# Reading an antibody interface with LSm6, edit by edit

The target is U6 snRNA-associated Sm-like protein LSm6 from Saccharomycetales: MDTEEQKKTTNSVANYLSGITSSPVIVKLNNGFEYHGILSSIDGFMNIVLEKCSEQVGSKVVKNYNELFLRGNNVMYISQA

The starting antibody Fv, with VH and VL each numbered sequentially: VH: QVQLQESGPGLVKPSETLSLTCTVSGFSDTFYWIHWVRQAPGKGLEWLGVINDEGETLYNTPFTSRLTISVDTSKNQFSLKLSSVTAADTAVYYCARAELLRLLHWGQGTLVTVSS VL: EIVLTQSPDFQSVTPKEKVTITCRASQSVSVALHWYQQKPDQSPKLLIKHASVLLSGIPSRFSGSGSGTDFTLTINSLEAEDAATYYCQQNLNLVYTFGQGTKLEIK

Computed backbone of the complex, before any changes:
């Protein structure tokens, strides 16, 4: 990978992540589950750590987590709540 | 309990390739994110890169052309190769395993000296 | 790249003093900022996660605060064993970066 290309990509992703970290987010997984929590960190593999998170299926809360790790390859999208 | 051990030659000649191995033991979880961090004598910590359990890598920008991190999951061994080394690459090299994206488990480090 | 700048680079301290170390990020990292302690000839040790949450087993004299770009590590009533180098580290976005370090020595 070109060093200039990687640096540009990193800055763009960093700016986006700065805007949504510590915010309530909804993370939708490929399996249809939704996770509603506070985005506390995200890495370059799109792995996500949420705090005070609820697991939801069809708008019904099925479980709550104090801290939850979501593997990036299972993530369909992240949106602000 | 997770243990990490770095190994490799302590002396490497300029322009050659520095090659290190990190052996990880005492784990059975599904997350094998191993980071490499180095520390030049008297200097601070410098993050080099990371590899996940599927072999995907991310490298710190200055190292993208010289650094290769790889894994042999059958042996729980992670390798670092840094090509075209100079005296500036003299450092203690650490491997560390992340937990919830934080560097919680560190090896003891191994000093590599680049000298002719 | 997010650059972390610590202050001071070095501080000579007397036991029982309050010590404050700062870390400033070149752009917001929210609370994705962590503090490590490295004693001489040892590997780094994670002390504080998410700016302010102490890890289990870390003495309560350590505390952290801040969000966004300005972060502080505080040692209330320094102990001799706290002589070490302290690093802030961010893990927001693609690459991790460390501050340059703050060395504390016993006077």
């Amino acid at each position: 990978m070109d060093t200039e290309e990687q640096k540009k990509t990193t800055n763009s992703v960093a700016n986006y992540l700065s805007g949504i970290t510590s915010s309530p987010v909804i993370v939708k997984l490929n399996n249809g589950f939704e996770y509603h929590g506070i985005l506390s960190s995200i890495d370059g593999f799109m792995n996500i750590v949420l705090e005070k998170c609820s697991e939801q299926v069809g708008s019904k809360v099925v479980k709550n987590y104090n801290e939850l790790f979501l593997r990036g390859n299972n993530v369909m999208y992240i949106s602000q709540a | 309990q997770v243990q990490l051990q770095e190994s490799g030659p302590g002396l490497v000649k300029p322009s050659e390739t520095l090659s290190l191995t990190c052996t990880v033991s005492g784990f059975s979880d599904t997350f094998y994110w191993i980071h490499w961090v180095r520390q030049a004598p008297g200097k601070g910590l410098e993050w080099l890169g990371v590899i996940n359990d599927e072999g995907e890598t991310l490298y710190n920008t200055p190292f993208t052309s010289r650094l290769t991190i790889s894994v042999d999951t059958s042996k729980n061994q992670f390798s670092l190769k840094l090509s075209s080394v100079t005296a500036a690459d003299t450092a203690v090299y650490y491997c560390a395993r992340a937990e919830l994206l934080r560097l919680l488990h560190w090896g003891q480090g191994t000093l590599v000296t680049v000298s002719s | 790249e997010i650059v972390l700048t610590q202050s001071p680079d070095f501080q000579s301290v007397t036991p029982k003093e309050k010590v404050t170390i700062t870390c400033r990020a070149s752009q917001s990292v929210s609370v994705a900022l962590h503090w490590y302690q490295q004693k001489p000839d040892q590997s780094p040790k994670l002390l504080i996660k998410h700016a302010s949450v102490l890890l289990s087993g870390i003495p309560s004299r350590f505390s952290g605060s801040g969000s966004g770009t300005d972060f502080t590590l505080t040692i209330n009533s320094l102990e001799a064993e706290d002589a070490a180098t302290y690093y802030c580290q961010q893990n927001l976005n693609l690459v991790y970066t460390f501050g340059q370090g703050t060395k504390l020595e016993i006077k």

All structures and changes in binding described here come from computation, not from laboratory measurement.

## 1. VH p.Leu100Lys

What happens when lysine replaces VH Leu100 in CDR-H3?

Prediction: The edit is predicted to impair binding. The leucine rests against target Val49, Glu67 and Phe69, whereas the mutant cannot be placed reliably. Lysine could in principle pair with the glutamate, but its charge probably suits the two hydrophobic neighbours poorly. The starting Fv remains the working design.

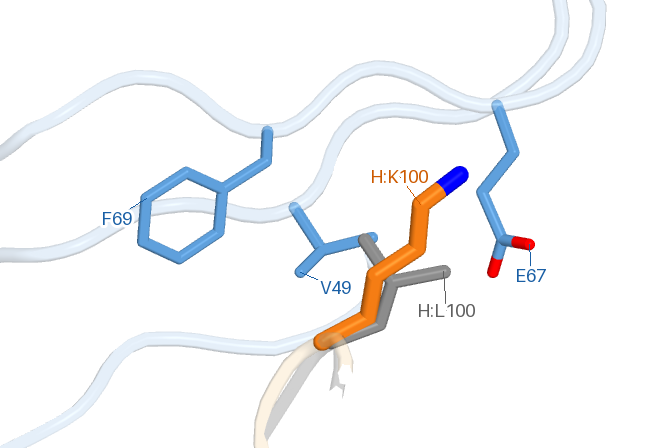
VH p.Leu100Lys is overlaid on the earlier design's pose, with the old side chain gray, the new one orange, and target Val49, Glu67 and Phe69 blue. Only one of the repeated predictions is pictured each time, with dashes for its possible hydrogen bonds; the discussion ignores those that don't recur across predictions.

## 2. VH p.Leu100Ile + VH p.Leu101His + VL p.Gln27Ser

How do isoleucine and histidine in CDR-H3 fare alongside serine in CDR-L1?

Prediction: This mutant is predicted to bind more weakly and is set aside. VH Leu101 normally nestles among target Ser41, Ile42, Asp43, Asn47, Val49 and Phe69, sharing the last two with VH Leu100, while VL Gln27 only grazes target Ala14 and Asn15. Disturbing the leucine pair is a plausible cause, but the new arrangement is uncertain and the three effects cannot be separated.

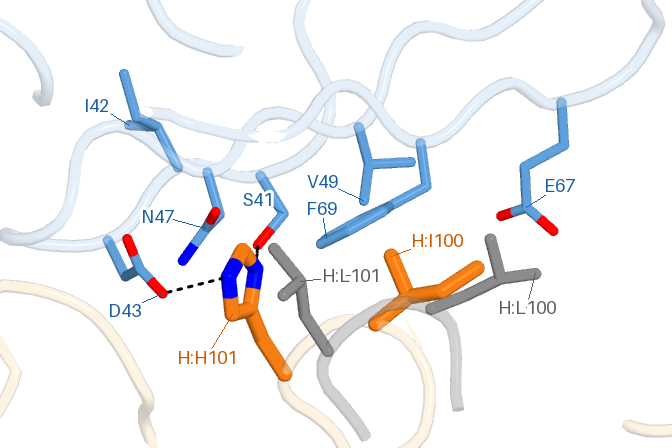
VH p.Leu100Ile + VH p.Leu101His appear with target Ser41, Ile42, Asp43, Asn47, Val49, Glu67 and Phe69.

## 3. VL p.Val31Thr

Does a hydroxyl at VL position 31 in CDR-L1 make a difference?

Prediction: Expected affinity is about the same. Valine brushes target Ser22, and the similarly shaped threonine forms a hydrogen bond with it. Such a bond may do little more than replace one to water. The working design keeps valine.

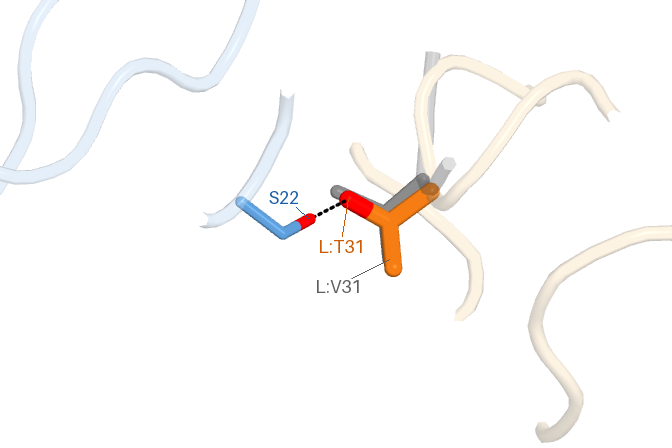
VL p.Val31Thr is shown beside target Ser22.

## 4. VL p.His50Glu

What follows from putting an acid in place of VL His50 in CDR-L2?

Prediction: The modelled interface deteriorates. Histidine hydrogen-bonds to target Glu51, and no dependable geometry emerges for its replacement. Glutamate would likely set one negative charge against another, so histidine stays.

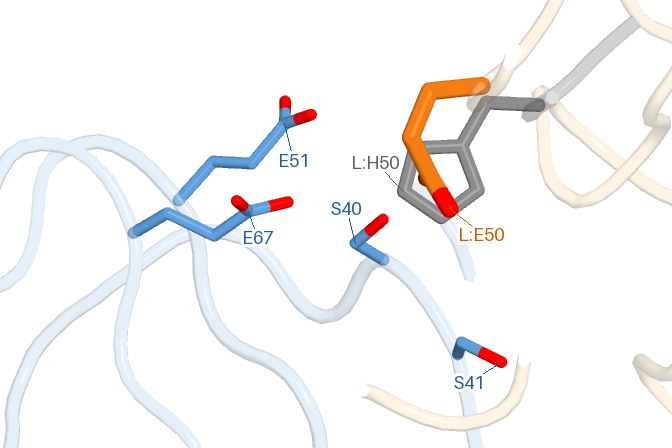
VL p.His50Glu is drawn with target Ser40, Ser41, Glu51 and Glu67.

## 5. VH p.Phe31Tyr

How does tyrosine compare with VH Phe31 in CDR-H1?

Prediction: Modelled binding is essentially unchanged. Both rings lie against target Phe69, and tyrosine also reaches target Arg71. The shared aromatic ring seems to do the work, and phenylalanine is retained.

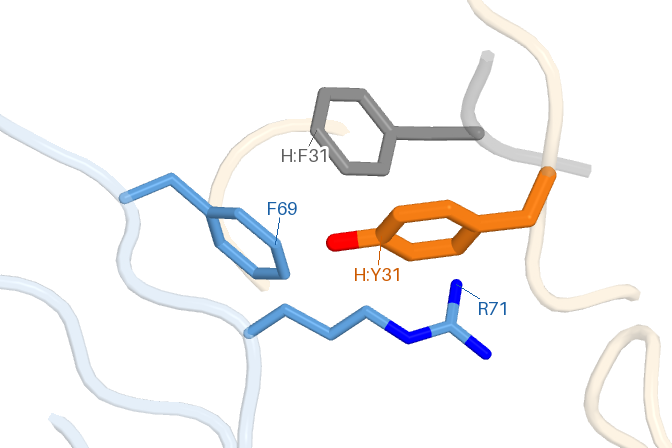
VH p.Phe31Tyr appears beside target Phe69 and Arg71.

## 6. VH p.Leu100Ile

What does isoleucine at VH position 100 do on its own?

Prediction: It is expected to reduce affinity, and is not kept. Leucine's fit against target Val49, Glu67 and Phe69 gives way to an uncertain placement. Isoleucine is just as large and also hydrophobic, but branches closer to the backbone, which suggests that shape matters here. This edit could explain mutant 2, leaving the effect of VH His101 unknown.

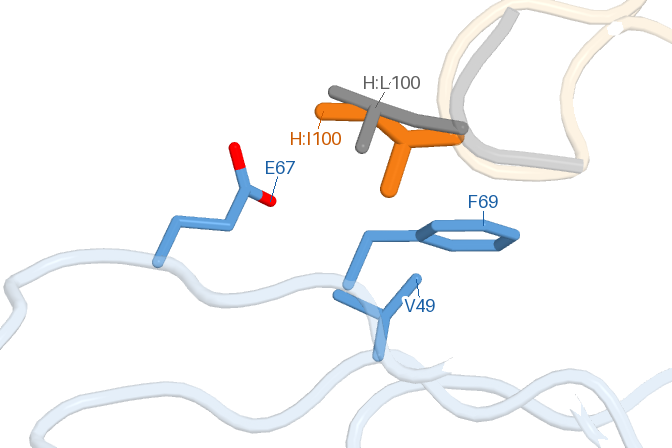
VH p.Leu100Ile is shown with target Val49, Glu67 and Phe69.

## 7. VL p.Gln27Thr

What if VL Gln27 in CDR-L1 becomes the shorter threonine?

Prediction: There is little change in predicted binding. Glutamine only skims target Ala14 and Asn15, so there may be little to lose, although the mutant's contacts are too uncertain to confirm this. Glutamine stays.

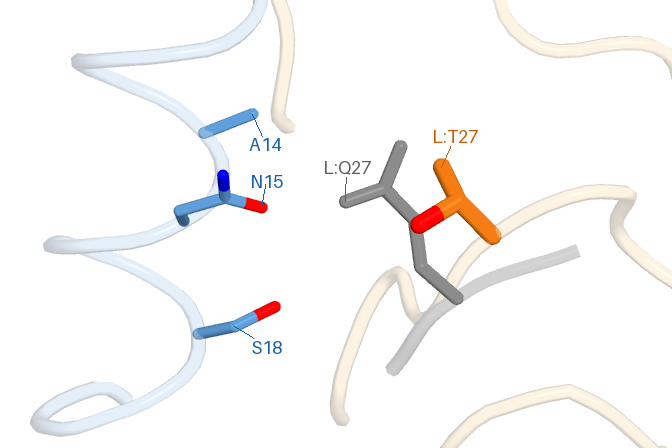
VL p.Gln27Thr is drawn near target Ala14, Asn15 and Ser18.

## 8. VL p.Leu94Tyr

How does CDR-L3 respond to an aromatic ring at VL position 94?

Prediction: The modelled interface holds roughly steady. Leucine meets target Thr9, Thr10 and Gly44, of which tyrosine keeps only Thr10. Elsewhere, VH Trp33 gains packing with target Arg71, and VL His50 with target Glu51. Gains and losses may cancel, and the edit is not adopted.

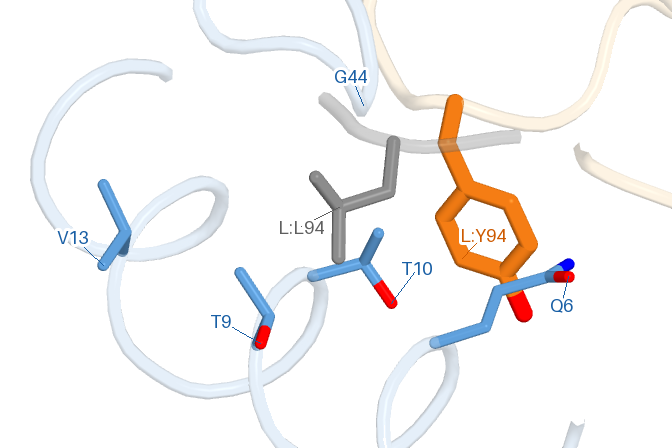
VL p.Leu94Tyr appears with target Gln6, Thr9, Thr10, Val13 and Gly44.

## 9. VH p.Leu100Ile + VL p.Ser28Leu + VL p.Ala32Leu

What results when two leucines in CDR-L1 accompany the CDR-H3 isoleucine?

Prediction: The combination is predicted to impair binding and is dropped. Beforehand, VL Ser28 lightly contacts target Ser18, as VL Ala32 does target Ser40; afterwards, no trustworthy arrangement is found. Because the VH edit is unfavorable alone, this says little about either VL leucine.

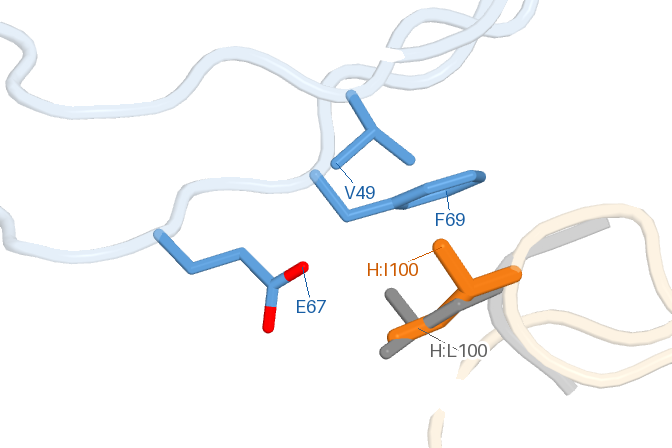
The VH p.Leu100Ile edit of this mutant is shown with target Val49, Glu67 and Phe69.

## 10. VH p.Glu54Ile

What is the effect of exchanging VH Glu54 in CDR-H2 for a hydrophobic residue?

Prediction: The mutant is predicted to bind more weakly. Glutamate forms a salt bridge with target Arg71 and a hydrogen bond with target Asn73. Isoleucine's position is unresolved, but its side chain can supply neither interaction, which probably accounts for the loss. Glutamate is retained.

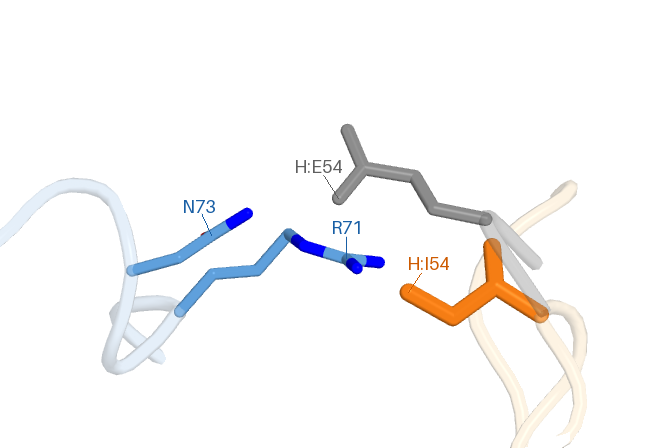
VH p.Glu54Ile is drawn beside target Arg71 and Asn73.

## 11. VH p.Glu54Leu

Does leucine behave differently at the same position?

Prediction: It too is expected to reduce affinity, and is discarded. Again the links to target Arg71 and Asn73 give way to an ill-defined complex. With two differently branched side chains both faring worse, lost polarity is a likelier explanation than shape.

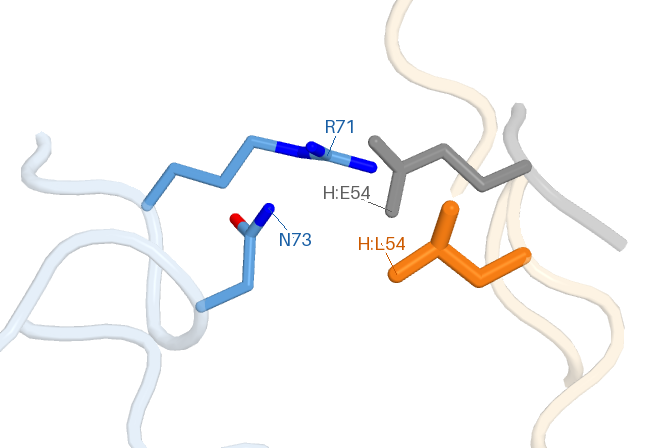
VH p.Glu54Leu appears beside target Arg71 and Asn73.

## 12. VL p.Val31Thr + VL p.Ala32Val + VL p.Leu94Gly

What do threonine and valine in CDR-L1 do together with glycine in CDR-L3?

Prediction: The modelled interface improves greatly, and this mutant becomes the working design. VL Thr31 hydrogen-bonds to target Ser22, while VL Val32 extends alanine's faint contact with target Ser40 to Thr21 and Ser41. VL Gly94 gives up leucine's packing against target Thr9, Thr10 and Gly44, and sits just within reach of target Ile42, Asp43 and Gly44. VL His50 also gains a hydrogen bond to target Ser40.

Removing bulk from one loop and adding a little to another may let VL settle more closely. Threonine alone makes little difference in mutant 3, so at least one other edit appears necessary, but neither is tested alone.

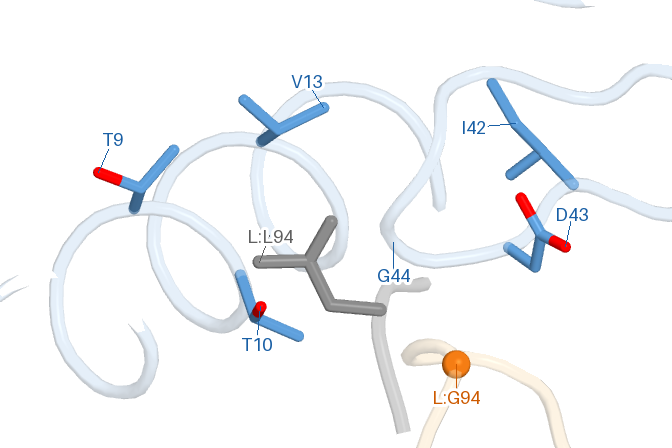
VL p.Leu94Gly is shown with target Thr9, Thr10, Val13, Ile42, Asp43 and Gly44.

## 13. VL p.Val53Gln

What changes when VL Val53 in CDR-L2 becomes glutamine?

Prediction: The edit is expected to enhance affinity. Valine has no consistent partner on the target, whereas glutamine hydrogen-bonds to target Glu51. Its longer reach and amide donor plausibly suit this acidic spot. A further hydrogen bond appears between VL Gln27 and target Asn11, and the edit joins the working design.

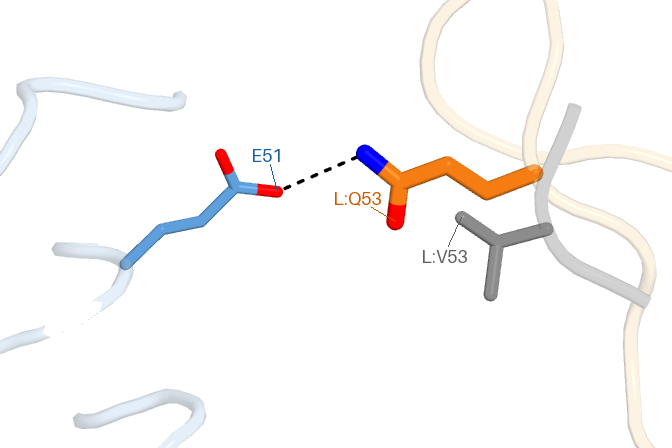
VL p.Val53Gln is drawn with target Glu51.

## 14. VH p.Trp33Asn

How does a small amide compare with the large ring of VH Trp33 in CDR-H1?

Prediction: This mutant is predicted to bind more tightly and is carried forward. Tryptophan presses against target Phe45, Asn47 and Phe69; asparagine instead hydrogen-bonds to target Asp43, while VH Asn52 takes up packing against target Phe45. The smaller residue may satisfy a polar group while making room for a neighbour to approach.

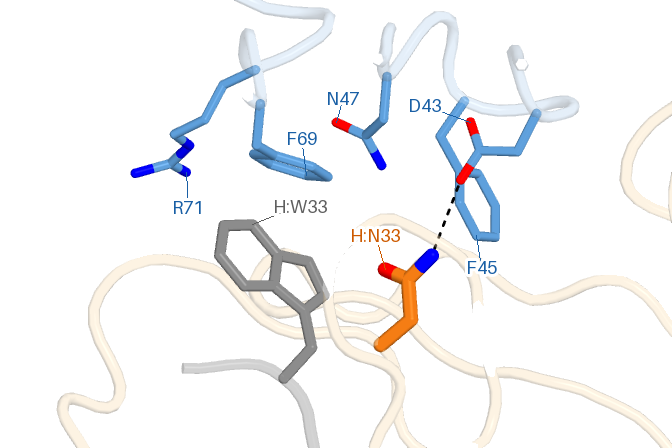
VH p.Trp33Asn appears among target Asp43, Phe45, Asn47, Phe69 and Arg71.

## 15. VH p.Leu100Trp

What does a much larger side chain do at VH position 100?

Prediction: The modelled interface deteriorates, so leucine stays. Tryptophan keeps the contacts with target Val49, Glu67 and Phe69 and adds target Leu68, so contacts alone do not explain the result. Taken with lysine and isoleucine, it suggests a site matched to leucine's size, shape and hydrophobicity.

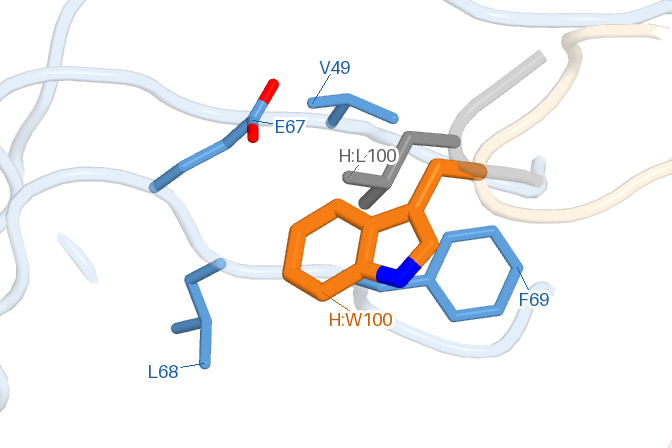
VH p.Leu100Trp is shown with target Val49, Glu67, Leu68 and Phe69.

## 16. VH p.Leu58Asn

Does it matter if VH Leu58 in CDR-H2 turns polar?

Prediction: Computed binding hardly shifts. This leucine lies against target Gly44 and Phe45 in the starting Fv, but only brushes Phe45 in the working design. Asparagine does likewise, suggesting that the position is now peripheral. The edit is left out.

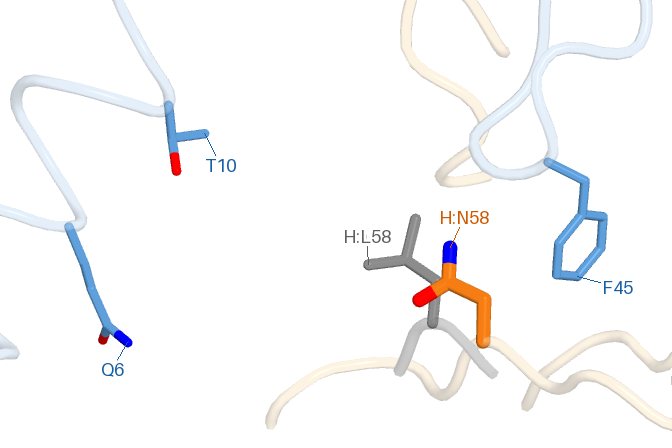
VH p.Leu58Asn is drawn with target Gln6, Thr10 and Phe45.

## 17. VH p.Thr30Ser

What comes of trimming a methyl group from VH Thr30 in CDR-H1?

Prediction: Affinity is expected to stay much the same. Both residues make only glancing contact with target Arg71, so the methyl probably contributes little. Threonine remains.

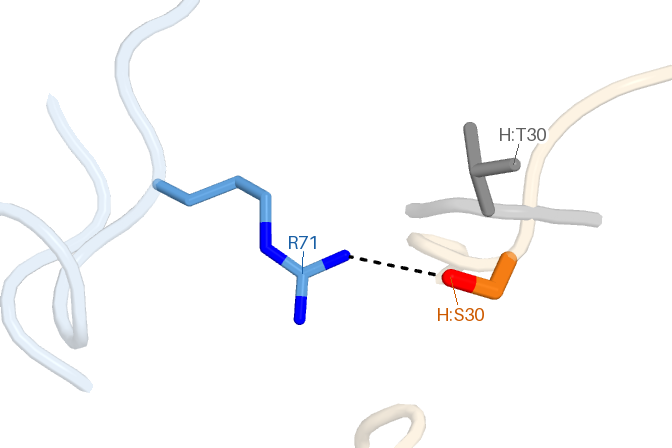
VH p.Thr30Ser appears near target Arg71.

## 18. VH p.Glu54Asn

How does a neutral but polar residue fare at VH position 54?

Prediction: The modelled interface is about as good as before, and glutamate is kept. In the working design it hydrogen-bonds to target Asn73 but no longer bridges to target Arg71. Asparagine merely grazes target Asn73, while VL Leu92 gains packing with target Thr21. Polarity may matter more than charge here, though the isoleucine and leucine mutants come from a different background, with the salt bridge present.

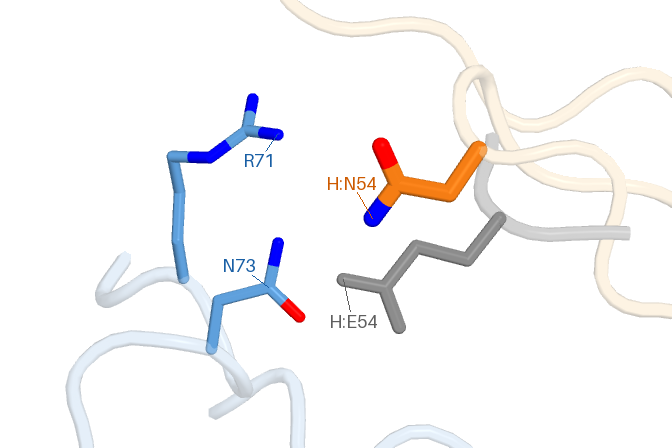
VH p.Glu54Asn is shown beside target Arg71 and Asn73.

## The resulting design

The best design overall is mutant 14, which carries VH p.Trp33Asn + VL p.Val31Thr + VL p.Ala32Val + VL p.Val53Gln + VL p.Leu94Gly. It is predicted to bind far more tightly than the starting Fv, and its interface is modelled with confidence.

Its sequence is: VH: QVQLQESGPGLVKPSETLSLTCTVSGFSDTFYNIHWVRQAPGKGLEWLGVINDEGETLYNTPFTSRLTISVDTSKNQFSLKLSSVTAADTAVYYCARAELLRLLHWGQGTLVTVSS VL: EIVLTQSPDFQSVTPKEKVTITCRASQSVSTVLHWYQQKPDQSPKLLIKHASQLLSGIPSRFSGSGSGTDFTLTINSLEAEDAATYYCQQNLNGVYTFGQGTKLEIK

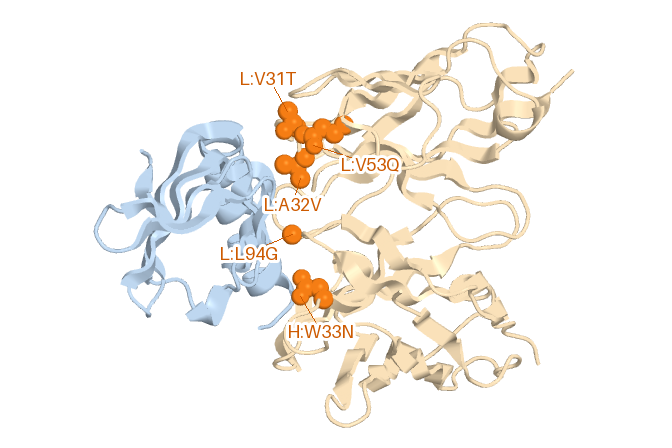
The whole final complex is shown with the target pale blue, the binder pale orange, and side chains that differ from the start as orange spheres.

## What LSm6 asks of a binder

The predictions favor a hydrophobic centre, with VH Leu100 and Leu101 on the target strands around Val49 and Phe69. Nearby, aromatic VH Phe31 meets target Phe69 and Arg71, and VH Val50, Asn52 and Glu56 surround target Phe45. VL Leu92 and Asn93 cover the target helix at Ala14, Leu17 and Ser18.

Around that centre, they favor polar partners for the target's charges: VH Arg102 and VL Lys49 for target Glu67, VH Asp53 for target Arg71, and the amides of VH Asn33 and VL Gln53 for target Asp43 and Glu51, respectively. VH position 54 appears best kept polar beside target Asn73. VL Thr31, Val32 and Gly94 are favored as a set, with the threonine joining VL Ser30 in hydrogen bonding to target Ser22.

The predictions argue against lysine, isoleucine or tryptophan at VH position 100, aliphatic side chains at VH position 54, and glutamate at VL position 50, close to the target's own acids.